# Minibinder design against orotate phosphoribosyltransferase

Target, bacterial orotate phosphoribosyltransferase: MSAEARAQLAADIDAAARLTGSFRLRSGAQATEYFDKYRFEADPRLLARVAKAMVLLVPDEVEVLAGVELGGVPIATAMSLFNGRPAAFVRKEAKTYGTCLAVEGGDLRGKHVAIIEDVISTGGAVRDAKARLDEVGAITVAVVCAVWRADRPPAIEGLDIPVFAALTLADLKPR

Starting binder: GEEEEEEEEEREEELEYLRFMLRIGLAIILLAMAEAKQQGDDEAYERAARAMEAFLKYMRKRLAEAEAQ

Computed backbone of the complex, before any changes:
């Protein structure tokens, strides 16, 4: 993705997420993140542009796009439309089937997968998703996210796999 | 009690979230299919059809689980 295209995408995402300050958290930034996610995902054309940018970041050896519930599900689906890699979905806890996360999307044993997320701040959901993928025998080789919302280089604490972000926090802040 | 009300509120928020995600995913799939048809791109259309099948299979199961709670 060119620098000009990245700048335009960042501006459009920022405009879509511009309920800044109206949603101040009493204890932190989680509510603001929640609105940011929904704002750009609510526009199918903007979501498609984000997915196209993310497809460019997927390493060649990746066979399956594993979308993390819930924000990663529409993104992994959109990415699958553009690069032809099948999508799988990593569920959070489901009360109907007990406390374990389930992976949907066929037999992933021995498959190279990328974890797909919309916004990563702490990386906890990614660690949980990787654990679930390990349980089904998948080989997680990358994490790809739309927005890296942490003030540090993209990396998941405790995981030795590369993290690729279409946009970082620096891309979204005014200069 | 208060914990039961919080659990019910969380369940209703989850259902709202799932319905929202269903709407978004369908919108993007349908846009891709319409674009593929307009361009005569059979391979893109087939990719969209496969993605739609996988997405709907997941969402139907997920919604059924949440509604059964």
């Amino acid at each position: 993705m060119s620098a000009e295209a990245r700048a335009q995408l960042a501006a459009d995402i920022d405009a879509a997420a511009r309920l800044t300050g109206s949603f101040r958290l009493r204890s932190g930034a989680q509510a603001t993140e929640y609105f940011d996610k929904y704002r750009f995902e609510a526009d199918p054309r903007l979501l498609a542009r984000v997915a196209k940018a993310m497809v460019l970041l997927v390493p060649d050896e990746v066979e399956v796009l594993a979308g993390v519930e819930l924000g990663g599900v529409p993104i992994a689906t959109a990415m699958s439309l553009f690069n032809g890699r099948p999508a799988a979905f990593v569920r959070k806890e489901a009360k109907t089937y007990g406390t374990c996360l389930a992976v949907e999307g066929g037999d992933l044993r021995g498959k190279h997968v990328a974890i797909i997320e919309d916004v990563i701040s702490t990386g906890g959901a990614v660690r949980d998703a990787k654990a679930r993928l390990d349980e089904v025998g998948a080989i997680t080789v990358a994490v790809v996210c739309a927005v890296w919302r942490a003030d540090r280089p993209p990396a998941i604490e405790g995981l030795d796999i590369p993290v690729f972000a279409a946009l970082t926090l620096a891309d979204l802040k005014p200069r | 009690g208060e914990e039961e009300e919080e659990e019910e509120e969380e369940r209703e928020e989850e259902l709202e979230y799932l319905r929202f995600m269903l709407r978004i995913g369908l919108a993007i799939i349908l846009l891709a299919m319409a674009e593929a048809k307009q361009q005569g791109d059979d391979e893109a259309y087939e990719r969209a059809a496969r993605a739609m099948e996988a997405f709907l299979k997941y969402m139907r199961k997920r919604l059924a689980e949440a509604e059964a709670q």

All structures and binding effects here are computed, and experiments would be needed to confirm them.

## Round 1: Ile28Pro/Tyr58Phe/Arg62Gln/Glu65Arg

The Ile28Pro/Tyr58Phe/Arg62Gln/Glu65Arg variant is predicted to bind less strongly than the incumbent, which is the starting design.

In the incumbent, Ile28 on the first helix rests against the target's Leu47, Ala48 and Ala78. On the second helix, Tyr58 hydrogen-bonds to target Glu69, while Arg62 and Glu65 form salt bridges with target Glu69 and Arg91, respectively. The variant cannot be placed reliably on the target. A helix-straining proline or the disrupted charge pairs could be responsible, but no single change can be blamed.

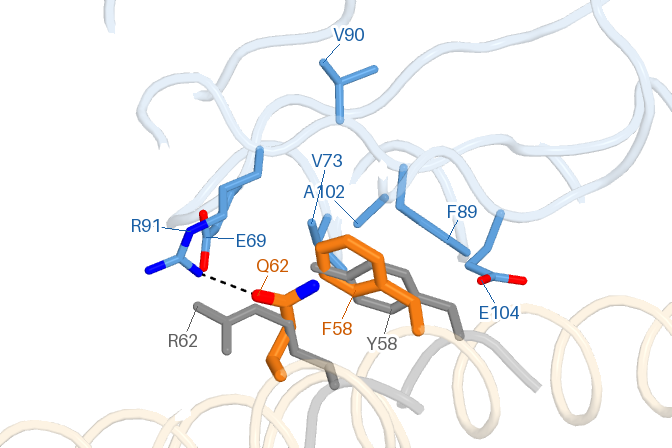
Tyr58Phe and Arg62Gln, with old side chains in gray, new ones in orange and target residues, including Glu69, Phe89 and Arg91, in blue. Each close-up shows one of several predicted models, with close polar atoms joined by dashes; some don't hold up in repeat predictions, and the text doesn't count them.

## Round 2: Tyr58Val

Between the incumbent and the Tyr58Val variant, the better predicted binder is the incumbent.

Besides bonding to Glu69, the binder's Tyr58 lies against the target's Val73, Phe89, Arg91 and Glu104. With valine, the model finds no dependable binding position. This short, branched side chain probably cannot span the surface that an aromatic ring covers.

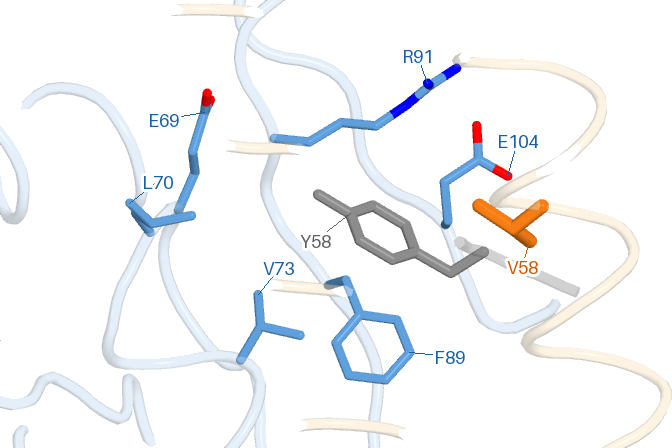
Tyr58Val near target Glu69, Val73, Phe89 and Glu104.

## Round 3: Arg62Lys

Arg62Lys leaves the design a weaker binder in the prediction.

The binder's Arg62 pairs with target Glu69 while sitting near the similarly charged target Arg91. Lysine keeps the positive charge, yet the variant's placement is uncertain. Arginine's reach and broad guanidinium group may therefore matter as well as its charge.

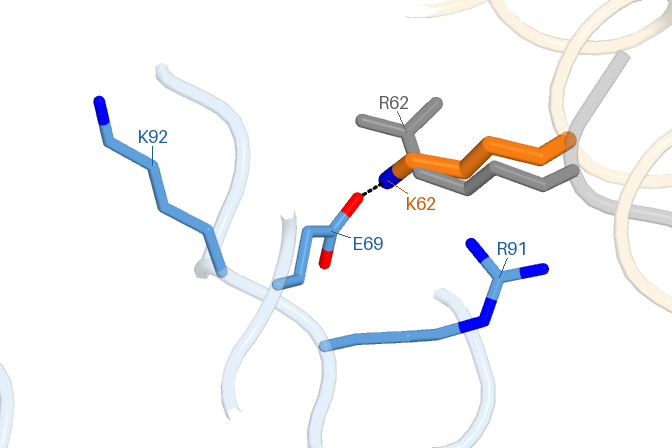
Arg62Lys near target Glu69, Arg91 and Lys92.

## Round 4: Met21His

With Met21His, predicted binding goes up sharply, and the variant becomes the incumbent.

Histidine, on the first helix, touches the same target residues as methionine, Leu70 and Pro74. Elsewhere, binder Phe20 gains contact with target Glu41 and binder Met59 with target Leu70, while binder Ile29 loses target Leu81. A compact, rigid ring may seat the helix better, although these contacts do not explain so large a gain.

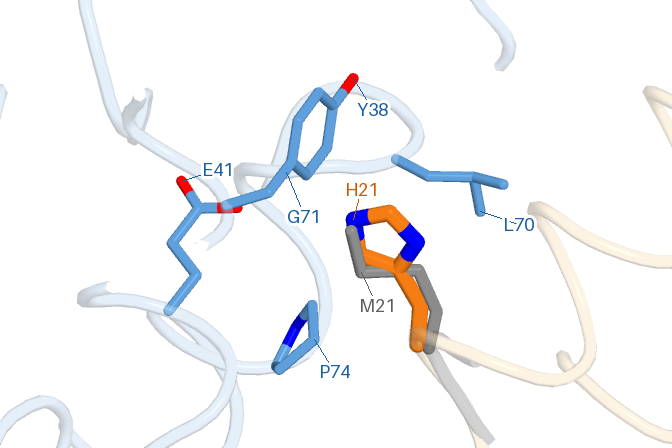
Met21His near target Glu41, Leu70 and Pro74.

## Round 5: Phe55Asn

Built from the incumbent, the Phe55Asn variant is predicted to be the weaker binder.

The binder's Phe55 covers Val73 and Thr77 on a target helix, whereas asparagine only grazes Thr77 and the target's Phe89. Binder His21 gains a hydrogen bond to target Glu41, but Phe20, Ala51 and Met59 of the binder lose contacts. A small polar side chain appears to leave this largely nonpolar patch underfilled.

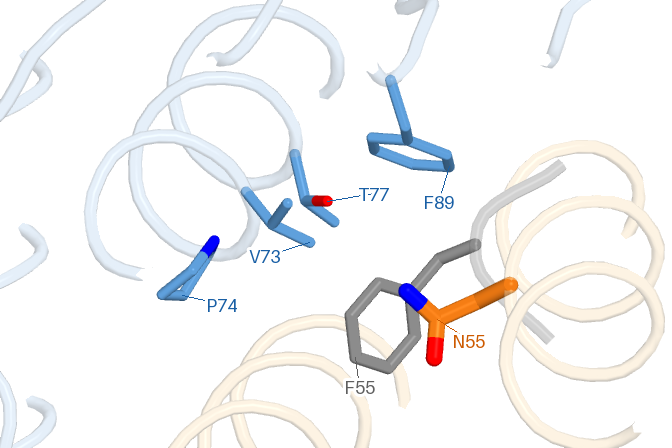
Phe55Asn near target Val73, Thr77 and Phe89.

## Round 6: Glu65Arg

The Glu65Arg variant is modelled as binding far less strongly than the incumbent.

Glu65, near the end of the binder's second helix, forms a salt bridge with target Arg91 and leans on target Tyr97. Arginine still touches Tyr97 and finds a new partner in target Glu93, but it brings positive charge close to Arg91. Replacing that attraction with repulsion likely outweighs the new bridge.

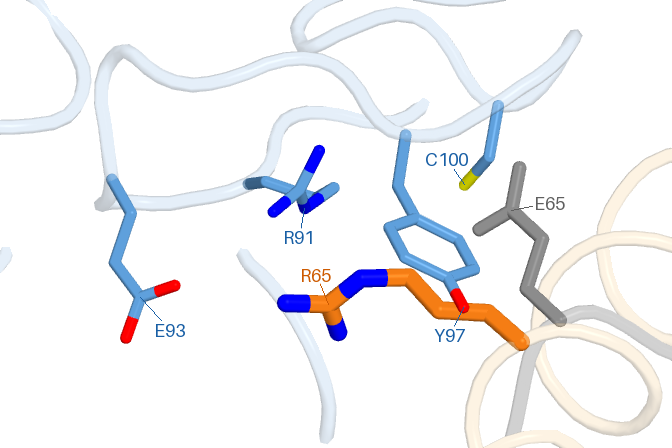
Glu65Arg near target Arg91, Glu93 and Tyr97.

## Round 7: Ile24Tyr/Ala32Phe/Phe55Ser/Arg62Glu

Of the incumbent and the Ile24Tyr/Ala32Phe/Phe55Ser/Arg62Glu variant, the better predicted binder is the incumbent, by a wide margin.

No trustworthy bound arrangement emerges. In the incumbent, Ile24 meets target Glu41 and Ala42, and Ala32 meets target Leu81, so aromatic rings could crowd either spot. Serine removes the ring at binder position 55, and Glu62 would face the target's equally negative Glu69. These possible costs cannot be separated.

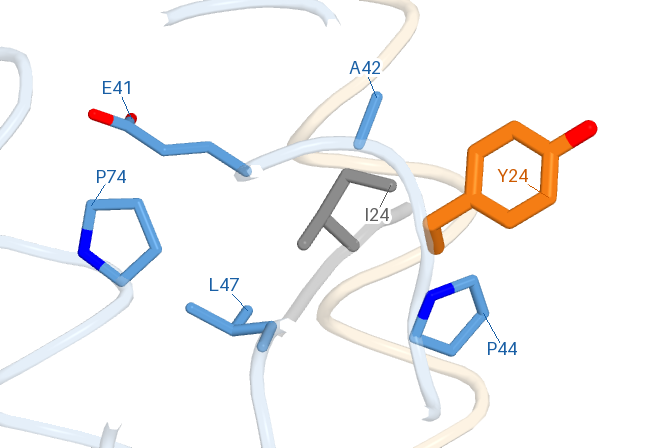
Ile24Tyr near target Glu41, Ala42 and Pro74.

## Round 8: Ala36Phe/Ala51Leu/Ala54Leu/Lys61Asp

Ala36Phe/Ala51Leu/Ala54Leu/Lys61Asp makes the design a stronger predicted binder, and all four changes pass into the new incumbent.

On the second helix, Leu51 adds target Thr77 to the Leu81 contact that alanine had. Leu54 settles against the target's Phe89, Glu104 and Gly105, where alanine only brushed Phe89. Phe36, on the first helix, just reaches Leu81. Asp61 trades lysine's salt bridge with target Glu104 for one with target Lys95, though it now sits near Glu104's like charge. Fuller hydrophobic coverage plausibly helps, but the credit belongs to the set.

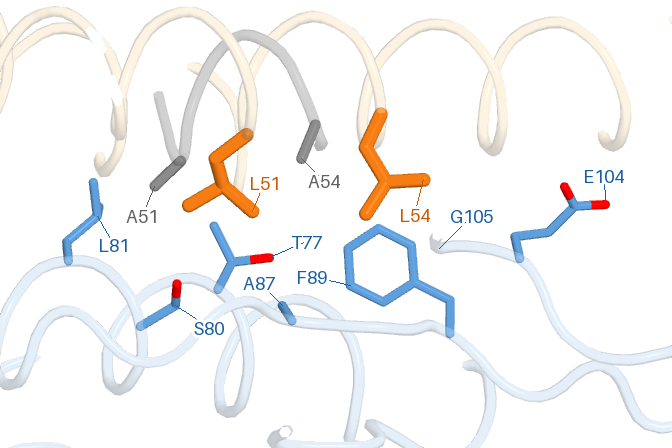
Ala51Leu and Ala54Leu near target Thr77, Leu81, Phe89 and Gly105.

## Round 9: Glu65Gln

With Glu65Gln, predicted binding drops steeply.

In the incumbent, Glu65 bridges to target Arg91 and both touches and hydrogen-bonds to target Tyr97. Glutamine keeps only a hydrogen bond to Arg91. It has nearly the same shape as glutamate and introduces no repulsion, so together with round 6 this suggests that the negative charge itself is important.

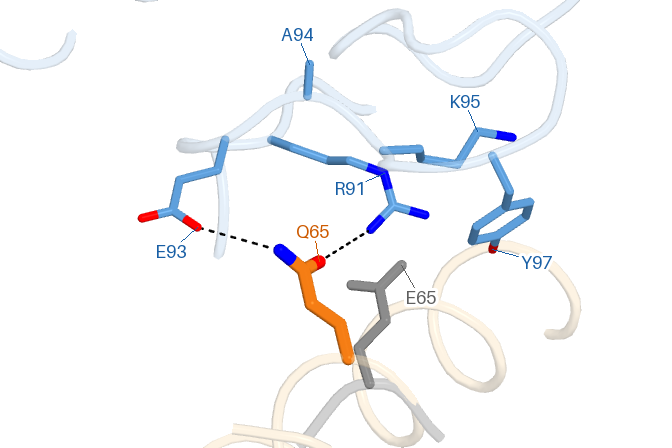
Glu65Gln near target Arg91 and Tyr97.

## Round 10: Arg47Ala

Derived from the incumbent, the Arg47Ala variant is expected to be the weaker binder.

Arg47, early in the binder's second helix, lies against Gly84 in a target loop. Alanine makes no lasting contact with the target. The long side chain probably supplies useful surface contact at this edge, even without a salt bridge.

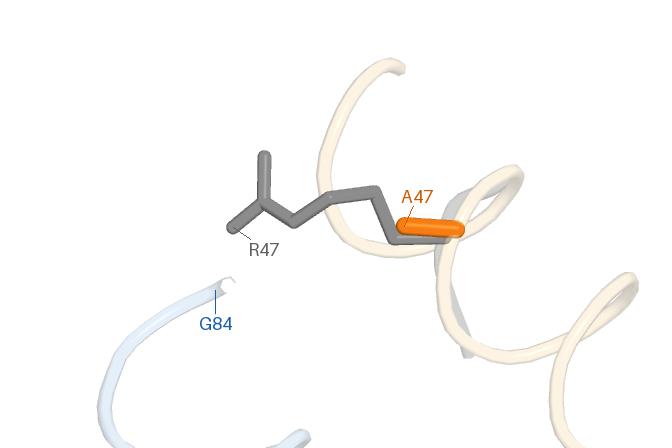
Arg47Ala near target Gly84.

## Round 11: Tyr17Phe

The Tyr17Phe variant is computed to bind less strongly than the incumbent.

Either ring on the binder's first helix nestles against the target's Tyr38 and Leu70, but only tyrosine hydrogen-bonds to Tyr38. With the other contacts preserved, the missing hydroxyl is the likely cause.

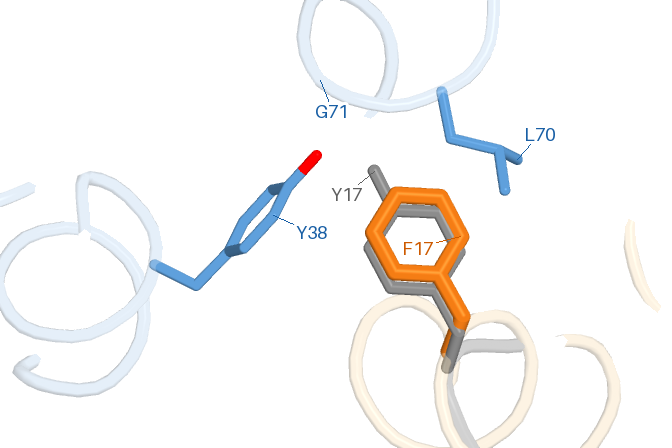
Tyr17Phe near target Tyr38, Leu70 and Gly71.

## Round 12: His21Met/Tyr58Phe/Asp61Lys/Leu63Ile

Between the incumbent and the His21Met/Tyr58Phe/Asp61Lys/Leu63Ile variant, neither is clearly the better predicted binder, so the incumbent stays.

Met21 keeps target Pro74 but exchanges Leu70 for Glu41. Phe58 gives up the hydrogen bond to target Glu69, retains Val73 and Phe89, and spreads onto Val90, Arg91 and Glu104. Lys61 bridges to Glu104 in place of aspartate's link to Lys95, and binder position 63 stays out of contact. Undoing round 4 costs nothing overall here, so the changes may offset one another, or histidine's advantage may depend on its surroundings.

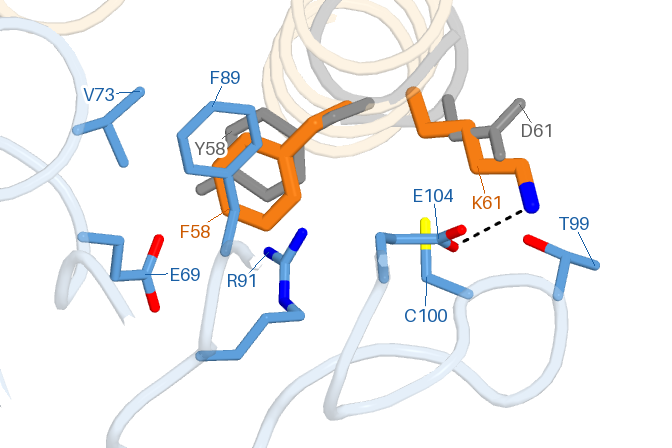
Tyr58Phe and Asp61Lys near target Glu69, Val73, Phe89 and Glu104.

## Round 13: Leu18Phe

Leu18Phe leaves the design a weaker binder in the model.

Both side chains touch target Leu70 from the first helix, so the ring finds no new partner. Elsewhere, binder His21 gains a hydrogen bond to target Glu41, while binder Asp61 loses its bridge to target Lys95. The extra bulk may shift the binder, but the contacts give no clear explanation.

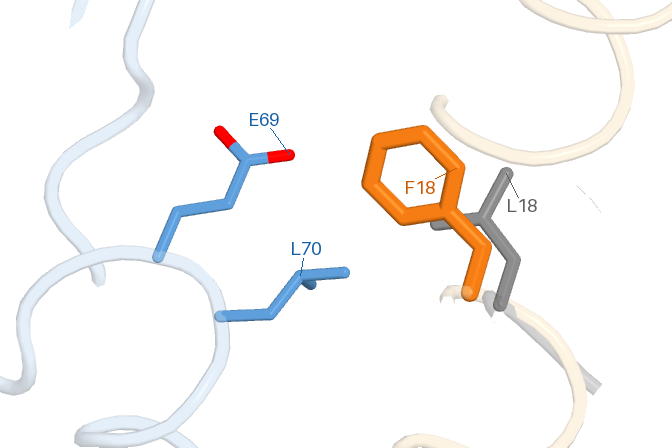
Leu18Phe near target Glu69 and Leu70.

## Round 14: Ile24Ala/Ala48Arg/Arg62Lys/Glu65Arg

With Ile24Ala/Ala48Arg/Arg62Lys/Glu65Arg, predicted binding falls a long way.

The model cannot settle on a position for this variant. Alanine shortens the side chain that met target Glu41 and Ala42, and Arg48 adds bulk and charge where the binder only skimmed target Leu81. Arg62Lys and Glu65Arg, which face target Glu69 and Arg91, were each unfavorable alone, so this result says little about the other two changes.

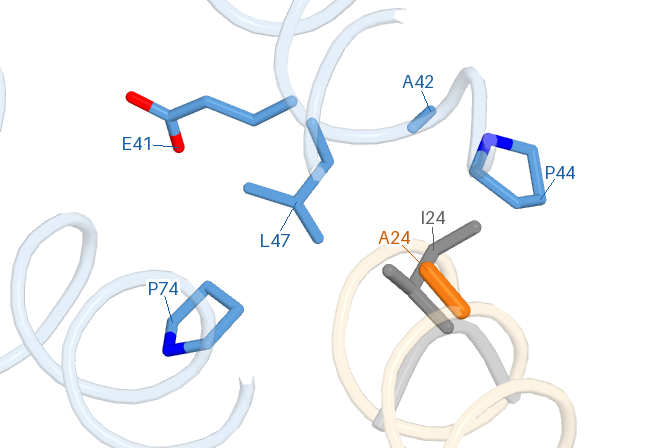
Ile24Ala near target Glu41, Ala42 and Pro74.

## Round 15: Leu51Pro

Built from the incumbent, the Leu51Pro variant is the stronger predicted binder and takes its place.

Proline keeps the contact with target Leu81 and swaps Thr77 for Ser80. On the binder's first helix, Ala27 and Leu31 regain target Pro44, and Ile29 regains Leu81. Meanwhile, binder Leu54 loses target Glu104, and binder Asp61 loses its bridge to Lys95. Proline usually strains a helix, but here its compact ring or a slight bend may let the neighboring helix sit closer to the target.

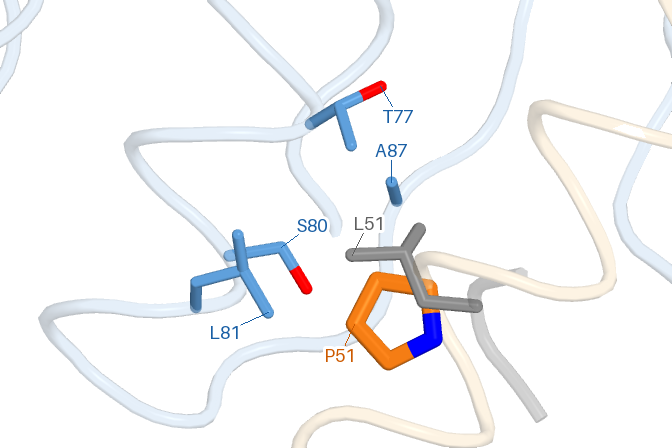
Leu51Pro near target Thr77, Ser80 and Leu81.

## Round 16: Ile24Val

The Ile24Val variant is predicted to bind about as strongly as the incumbent, which is retained.

The binder's Ile24 touches target Glu41 and Ala42, whereas valine touches Pro74 instead. Binder Phe20 also loses Glu41. The site seems to accept either branched hydrophobic residue, with the new contact perhaps offsetting those lost.

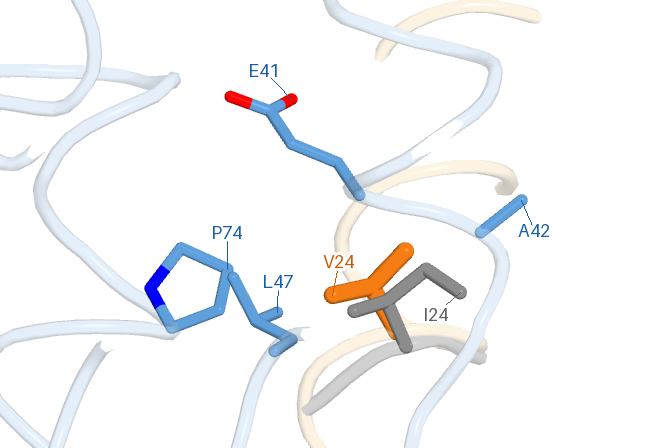
Ile24Val near target Glu41, Ala42 and Pro74.

## The final design

The best design overall comes from round 15 and carries Met21His/Ala36Phe/Ala51Pro/Ala54Leu/Lys61Asp relative to the start. It is predicted to bind far more strongly than the starting design, and its interface is modelled with confidence.

Final binder: GEEEEEEEEEREEELEYLRFHLRIGLAIILLAMAEFKQQGDDEAYERAARPMELFLKYMRDRLAEAEAQ

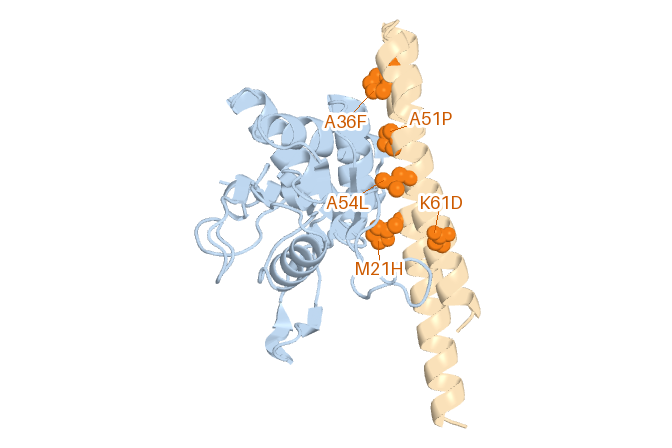
The final complex, with the target in pale blue, the binder in pale orange and side chains that differ from the start as orange spheres.

## What the target wants from a binder

The predictions favor two helices that cover the target's nonpolar patches, supported by well-placed polar groups. On the binder's first helix, they favor Tyr17, whose hydroxyl can reach target Tyr38, leucine over phenylalanine at 18, and His21 against target Leu70 and Pro74, although methionine is tolerated in one combination. Position 24 accepts isoleucine or valine. Binder residues Ile28, Ile29, Ala32 and Phe36 continue the hydrophobic face toward target Leu81 and Phe82, though none was tested alone.

On the second helix, the predictions favor aromatic rings at 55 and 58 over target Val73 and Phe89, with Leu54 alongside as part of a favorable set. They also prefer proline to leucine at 51, by target Ser80 and Leu81, and arginine to alanine at 47, by target Gly84. Charge pairing appears specific: binder Arg62 suits target Glu69, and binder Glu65 suits target Arg91 and Tyr97. Position 61 looks less critical, since it has no steady contact in the final design.

The changes to avoid, on these predictions, are shrinking the rings at 55 or 58, dropping the hydroxyl at 17, replacing Arg62 even with lysine, and above all neutralizing or reversing the charge at 65.